Q: The target is the glutaredoxin domain of human thioredoxin reductase 3: RRHLVGLIERSRVVIFSKSYCPHSTRVKELFSSLGVECNVLELDQVDDGARVQEVLSEITNQKTVPNIFVNKVHVGGCDQTFQAYQSGLLQKLLQEDLAYD

The starting design is a 70-residue minibinder: QLSLEEAYRFFKIAKRAFRVALALLLEGDSEEVEAMFKIAHENYMAAAKAYEKAMIRDQEERRRRKKSSQ

Predicted structure:
Amino acid sequence: RRHLVGLIERSRVVIFSKSYCPHSTRVKELFSSLGVECNVLELDQVDDGARVQEVLSEITNQKTVPNIFVNKVHVGGCDQTFQAYQSGLLQKLLQEDLAYD
Amino acid sequence: QLSLEEAYRFFKIAKRAFRVALALLLEGDSEEVEAMFKIAHENYMAAAKAYEKAMIRDQEERRRRKKSSQ
């Protein structure tokens, strides 16, 4: 049901989070301000959340939440997402196609 | 643990992300793009390792099934 890989494949923005994490709220607000919908998976509220976080750690070397993907590209956490936004990089990633179709 | 199919699909995702990061780096080098490229490279390597582990598990399961079916 909650296929980690499938969610990343089909979502413009995926945020893996925990419901009590204030950094997740800041990231959601950033994307909302850009008019971008996010698919959010609250790992503390799903049956397989601990396993999903373990797999994310293995495949991304990131153990923390929020853990953000934009158009299949792993951006990182809250700080990395805001840094990408400030540099214009996040906006480029949101355009979906950077010549690798 | 990832299934073989999931590990392969994520390996392909990580490979694409690495190529996107490389393209951005070639367009214009910056500290933010270099940081993203480093992350994409590390993720590609991690995904490749996860795929290798999944292949080894699948090979062992196939061997066990052959034995149990005889």

How does it sit on the target?

A: It lies against it with two helices. On the first, binder Phe10 and Ile13 meet a hydrophobic patch around target Ile8. On the second, binder Met36 rests on target Leu89 and Leu93, and binder Asn43 hydrogen-bonds to target His74. All structures and outcomes here are computed predictions, unchecked by experiment. Each round makes substitutions in the best binder so far, the template, and is judged against it.

Q: Binder Phe10 nestles against target Ile8, Ile59 and Phe69. Which direction does binding move with phenylalanine 10 to alanine?

A: Sharply downward, in the prediction. No reliable pose emerges, probably because a methyl group cannot cover the patch the ring covered.

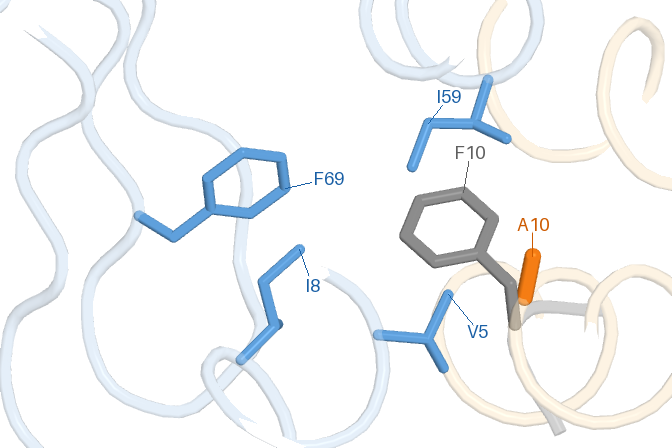
Phenylalanine 10 to alanine, with the old side chain gray, the new one orange, and target Val5, Ile8, Ile59 and Phe69 blue. Throughout, dashed lines are the polar contacts of just the one model drawn; the text counts only contacts that most of the models share.

Q: Binder Arg9 forms a salt bridge with target Glu9, Ile13 touches target Ile8, Glu9 and Lys72, and Ile39 grazes target His74 and Val75. Does changing arginine 9 to threonine, isoleucine 13 to arginine and isoleucine 39 to glycine reduce affinity?

A: Yes, predicted affinity falls greatly, and the binder's placement becomes uncertain. Losing a salt bridge and two hydrophobic side chains could explain it, though their effects cannot be separated.

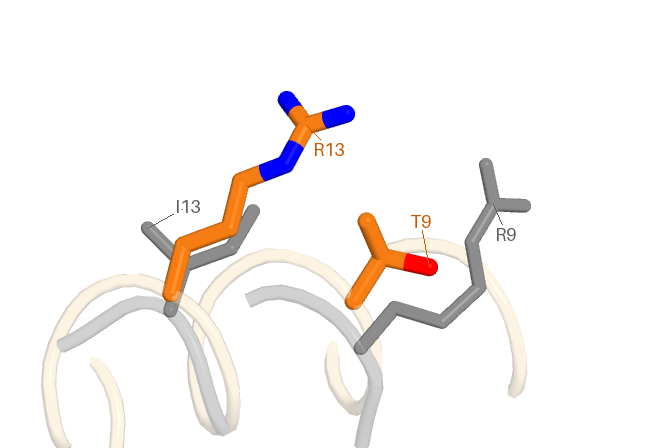
Isoleucine 13 to arginine and arginine 9 to threonine, with the old binder laid onto the new pose.

Q: Binder Ala17 touches target Val73, Val33 brushes target Leu89, and Ala46 meets target Ile59. Do alanine 17 to tyrosine, valine 33 to leucine and alanine 46 to histidine together strengthen or weaken binding?

A: They are predicted to weaken it severely, leaving no dependable pose. All three add bulk, which may hold the helices off the target.

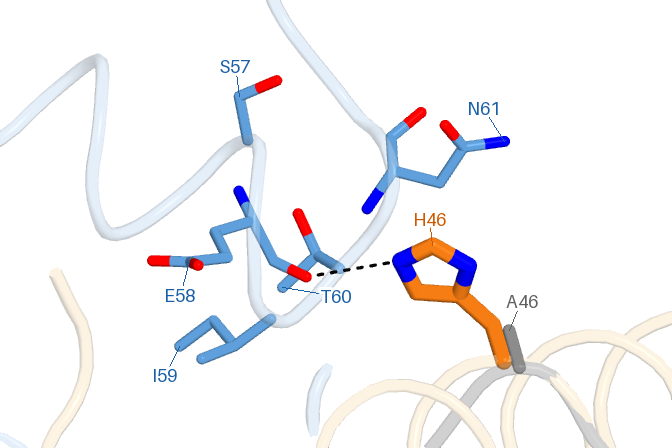
Alanine 46 to histidine near target Ser57 through Asn61, with the old binder laid onto the new pose.

Q: Binder Asn43 touches target Thr60 as well as bonding to His74. Is asparagine 43 to glutamine positive, negative or null for affinity?

A: Negative, as modelled. Gln43 bonds to the backbone of target Lys72 and His74, the pose shifts, and binder Phe10 and Ile13 leave target Ile8. The longer side chain seems to find its bonds at the expense of packing elsewhere.

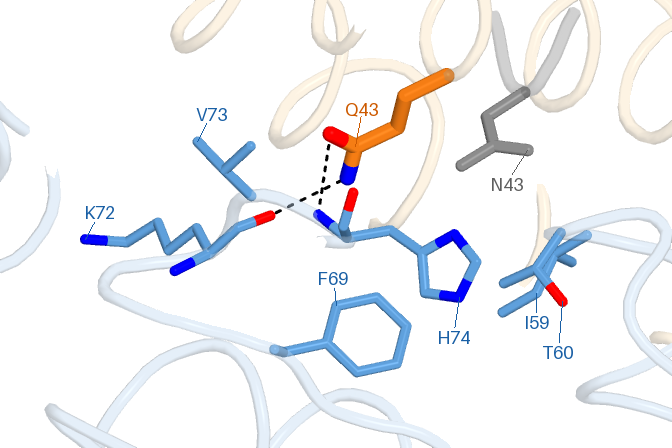
Asparagine 43 to glutamine, with target Thr60, Lys72 and His74.

Q: Back at binder Phe10, on target Ile8, Ile59 and Phe69, which way does binding move with phenylalanine 10 to methionine?

A: Upward, by prediction, and this becomes the template. Met10 keeps target Ile8 and Ile59 and trades Phe69 for Val5, which binder Glu6 now touches too. A flexible hydrophobic chain may fit this patch better than a rigid ring.

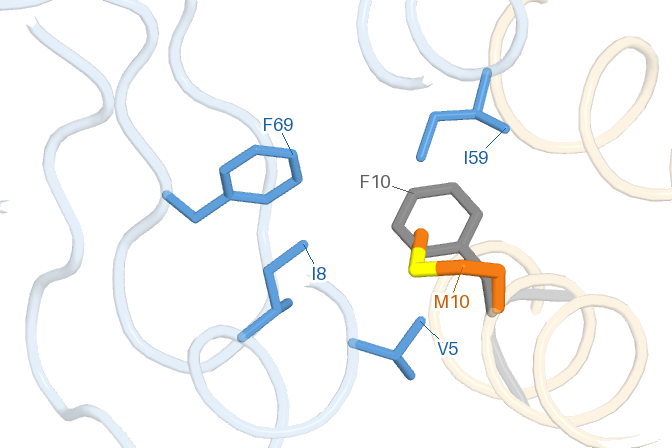
Phenylalanine 10 to methionine, with target Val5, Ile8, Ile59 and Phe69.

Q: Binder Glu6 touches target Val5, Ile13 lies by target Ile8 and Glu9, and Met36 covers target Leu89 and Leu93. Do glutamate 6 to aspartate, isoleucine 13 to aspartate and methionine 36 to valine reduce affinity?

A: Yes, computed affinity drops steeply, with no trustworthy pose. Asp13 might repel target Glu9, but the other two shortened side chains could also contribute.

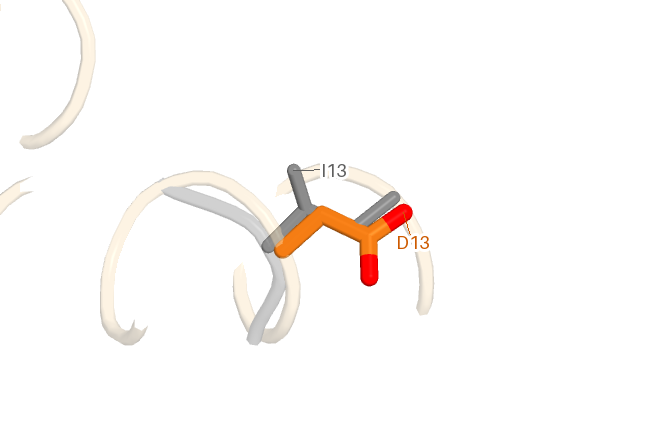
Isoleucine 13 to aspartate, with the old binder superimposed on the new pose.

Q: Binder Gln1 makes a backbone hydrogen bond to target Arg51. Does glutamine 1 to tryptophan strengthen or weaken binding?

A: It is predicted to weaken it. The backbone bond survives, but binder Glu6 and Met10 lose target Val5 while contacts form elsewhere. The bulky ring may unsettle the start of the first helix.

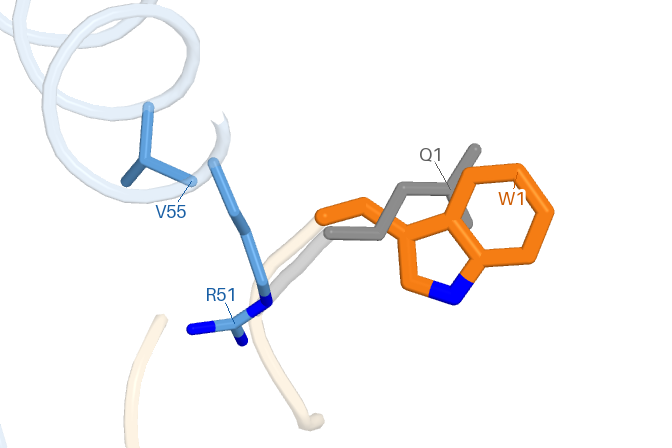
Glutamine 1 to tryptophan, with target Arg51 and Val55.

Q: Binder Ile13 meets target Ile8, Glu9 and Lys72, Val20 meets target Val73, and Glu32 meets target Ser87. How do isoleucine 13 to alanine, valine 20 to methionine and glutamate 32 to arginine rate for affinity?

A: Null, most likely, going by the prediction, so the template stays. However, the binder takes a different pose in which none of the three holds a contact, so this round says little about their worth in the original one.

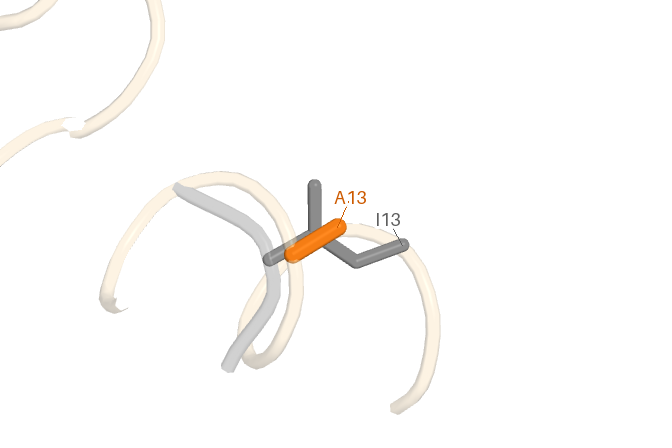
Isoleucine 13 to alanine, with the old binder overlaid on the new pose.

Q: Binder Lys67 has no lasting contact with the target. Where does binding go with lysine 67 to glutamate?

A: Nowhere; predicted binding stays about flat, and the substitution is not kept. Glu67 is also off the interface, which probably explains why the charge reversal matters little.

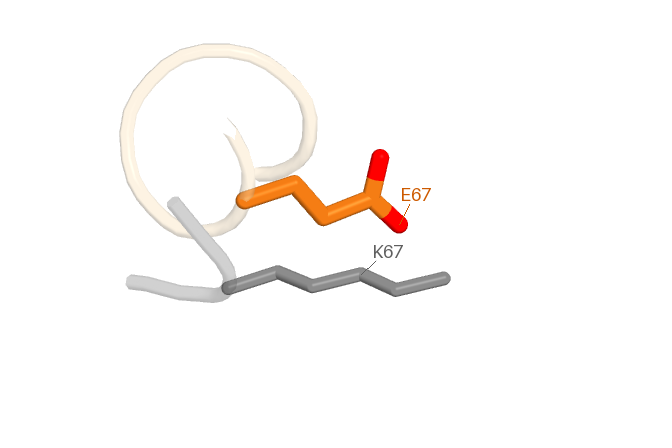
Lysine 67 to glutamate, with no target residue near enough to draw.

Q: Binder Met36 lies on target Leu89 and Leu93. Does methionine 36 to aspartate reduce affinity?

A: Yes, modelled affinity decreases. The pose changes and Asp36 finds no stable partner. A short, charged side chain is presumably a poor match for two leucines.

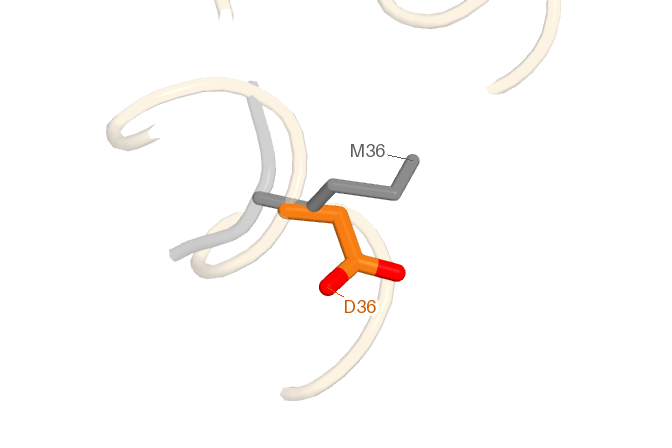
Methionine 36 to aspartate, with the old binder laid onto the new pose.

Q: Binder Gln1 bonds to target Arg51, Glu32 touches target Ser87, and Ser68 has no regular partner. Do glutamine 1 to methionine, glutamate 32 to glutamine and serine 68 to glycine strengthen or weaken binding?

A: Neither; predicted binding is about the same, and the template stands. Gln32 adds target Gln83, while binder Met10 loses target Val5 and Ile8, so gains and losses may cancel.

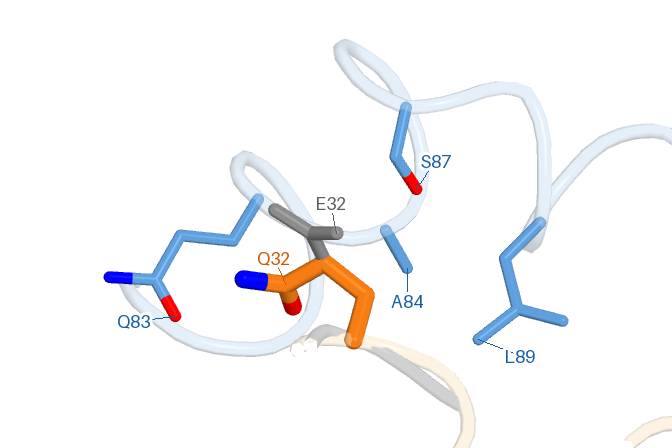
Glutamate 32 to glutamine, with target Gln83, Ala84, Ser87 and Leu89.

Q: Binder Gln1 has that bond to target Arg51, Ala17 touches target Val73, and Ala50 just reaches target Glu58. Rate glutamine 1 to methionine, alanine 17 to glycine and alanine 50 to valine for affinity.

A: Slightly positive, as computed, and all three enter the template. Met1 and Gly17 only skim their partners, whereas Val50 settles against target Glu58 and Ile59. That packing might help, but this round alone cannot assign credit.

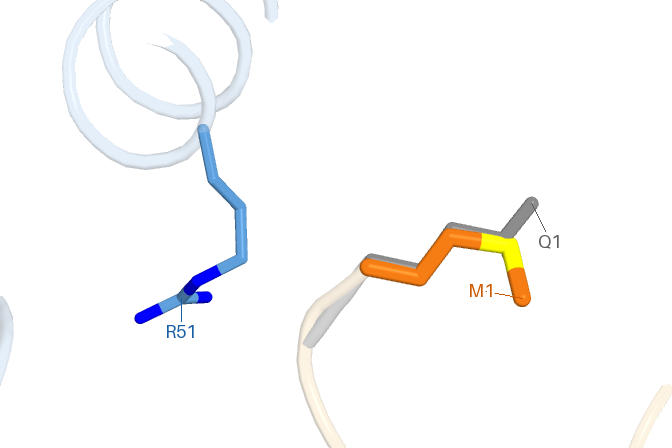
Glutamine 1 to methionine, with target Arg51.

Q: With binder Val50 on target Glu58 and Ile59, which direction does binding move with valine 50 to alanine?

A: Downward, in the prediction, so valine stays. Ala50 scarcely reaches target Ile59. This isolates position 50 and suggests that valine's extra bulk supports the previous round's gain.

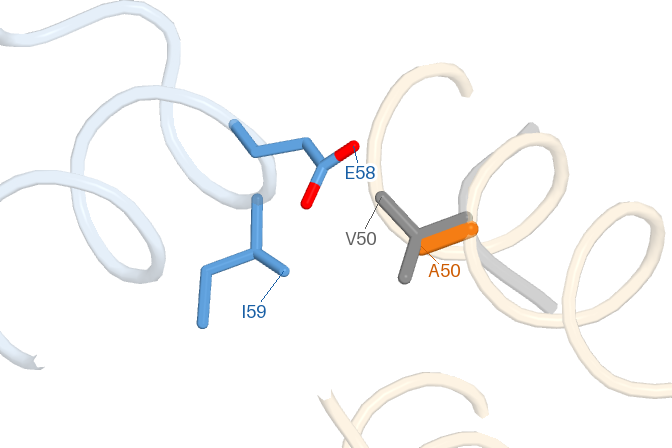
Valine 50 to alanine, with target Glu58 and Ile59.

Q: Binder Met1 grazes target Arg51, Glu32 touches target Ser87, and Glu42 brushes target Asn61. Do methionine 1 to glutamine, glutamate 32 to glutamine and glutamate 42 to lysine reduce affinity?

A: No, predicted affinity seems steady, and the template is unchanged. Gln1 makes only light contacts, Gln32 keeps target Ser87, and Lys42 makes a backbone hydrogen bond to target Asn61. These positions seem to tolerate such exchanges.

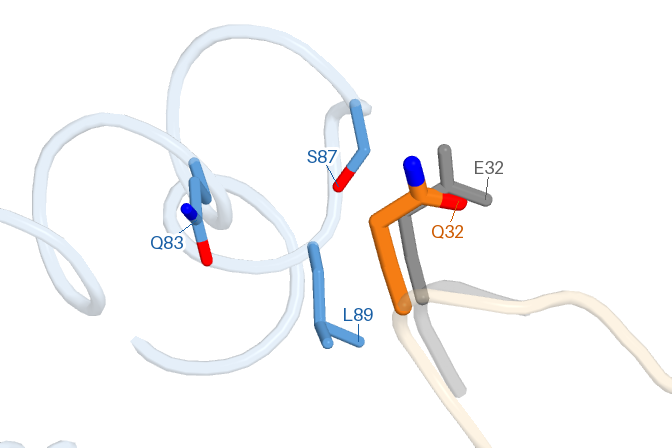
Glutamate 32 to glutamine, with target Gln83, Ser87 and Leu89.

Q: Binder Asn43 now lies against target Thr60 and His74, bonding to the latter. Does asparagine 43 to serine strengthen or weaken binding?

A: It is predicted to strengthen it, and Ser43 joins the template. The bond to target His74 persists, binder Ile39 gains target Gln80, and binder Ala46 gains target Thr60. A smaller polar residue probably lets the helix seat more snugly, which fits glutamine's opposite effect.

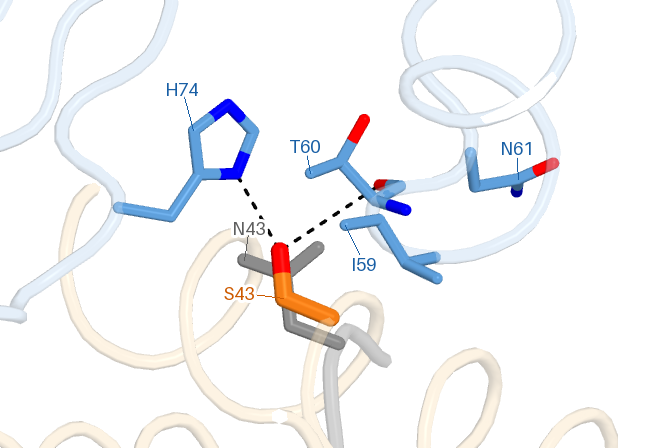
Asparagine 43 to serine, with target Ile59, Thr60, Asn61 and His74.

Q: Binder Ile39 rests on target His74, Val75 and Gln80. Is isoleucine 39 to glutamine positive, negative or null?

A: Negative for expected affinity. Gln39 hydrogen-bonds to target His74 but gives up Val75 and Gln80. The new bond apparently does not repay the lost packing.

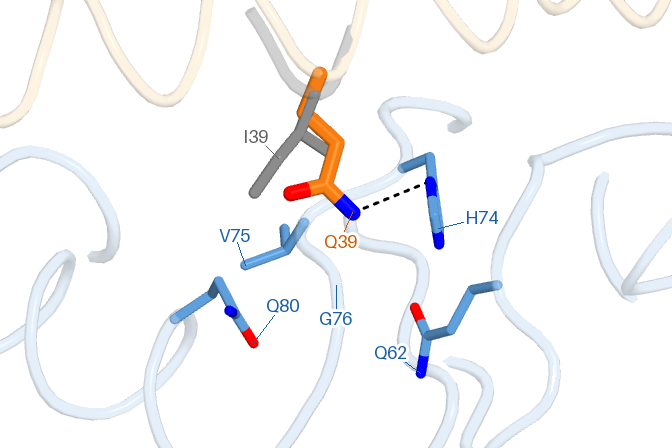
Isoleucine 39 to glutamine, with target His74, Val75 and Gln80.

Q: Binder Met36 covers target Leu89 and Leu93, while Ile39 and Ser43 both engage target His74. Which way does binding move with methionine 36 to glutamate, isoleucine 39 to arginine and serine 43 to asparagine?

A: Far downward, as modelled. The binder sits differently, and none of the three keeps a consistent contact. Charging two hydrophobic positions while enlarging residue 43 likely spoils this face of the helix.

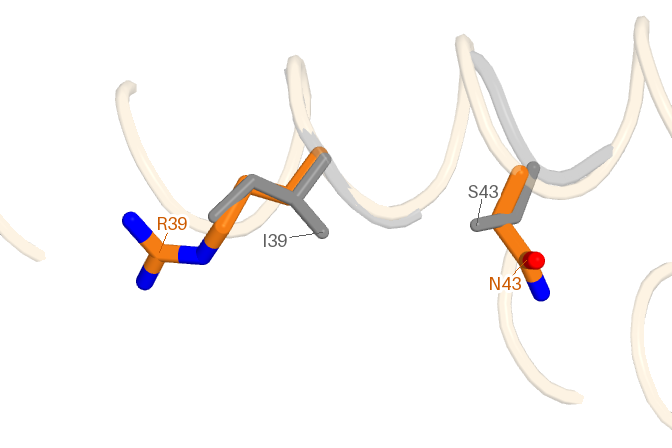
Isoleucine 39 to arginine and serine 43 to asparagine, with the old binder overlaid on the new pose.

Q: Binder Ile13 touches target Ile8, Glu9 and Lys72. Does isoleucine 13 to phenylalanine reduce affinity?

A: Yes, predicted affinity decreases. Phe13 keeps the same partners, but binder Val20, Val33 and Met36 lose target Val73, Leu89 and Leu93, respectively. The larger ring may tilt the binder away from those contacts.

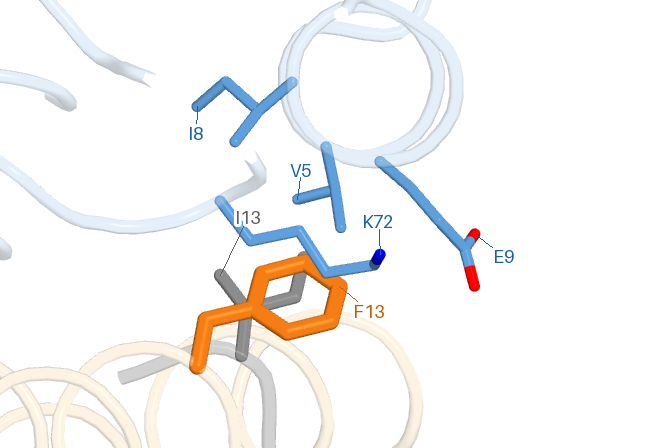
Isoleucine 13 to phenylalanine, with target Val5, Ile8, Glu9 and Lys72.

Q: Which design comes out best overall?

A: The template carrying Met1, Met10, Gly17, Ser43 and Val50, which has a confidently modelled interface and is predicted to bind far better than the start: MLSLEEAYRMFKIAKRGFRVALALLLEGDSEEVEAMFKIAHESYMAAAKVYEKAMIRDQEERRRRKKSSQ

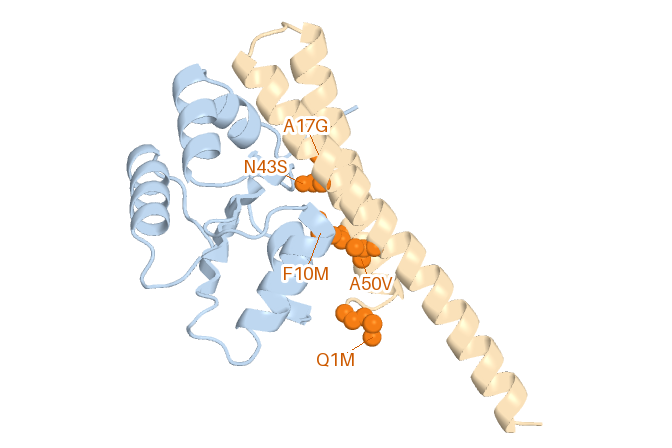
The whole final complex, with the target pale blue, the binder pale orange and side chains that differ from the start as orange spheres.

Q: What does this target want from a binder?

A: The predictions favor hydrophobic side chains of fitting size on both helices. On the first, that means methionine at 10 against target Ile8 and Ile59, and isoleucine at 13 beside it. On the second, it means methionine at 36 on target Leu89 and Leu93, isoleucine at 39 on target His74 and Val75, and valine at 50 on target Glu58 and Ile59. At 43 they favor a small hydrogen-bonding partner for target His74, with serine the best of those tried.

They disfavor alanine at 10 or 50, large rings at 1 or 13, and polar or charged replacements at 36 or 39. Bulk at 17 and 46 and charge at 13 also look risky, though only from combined substitutions. An added hydrogen bond is not expected to help when it costs hydrophobic packing.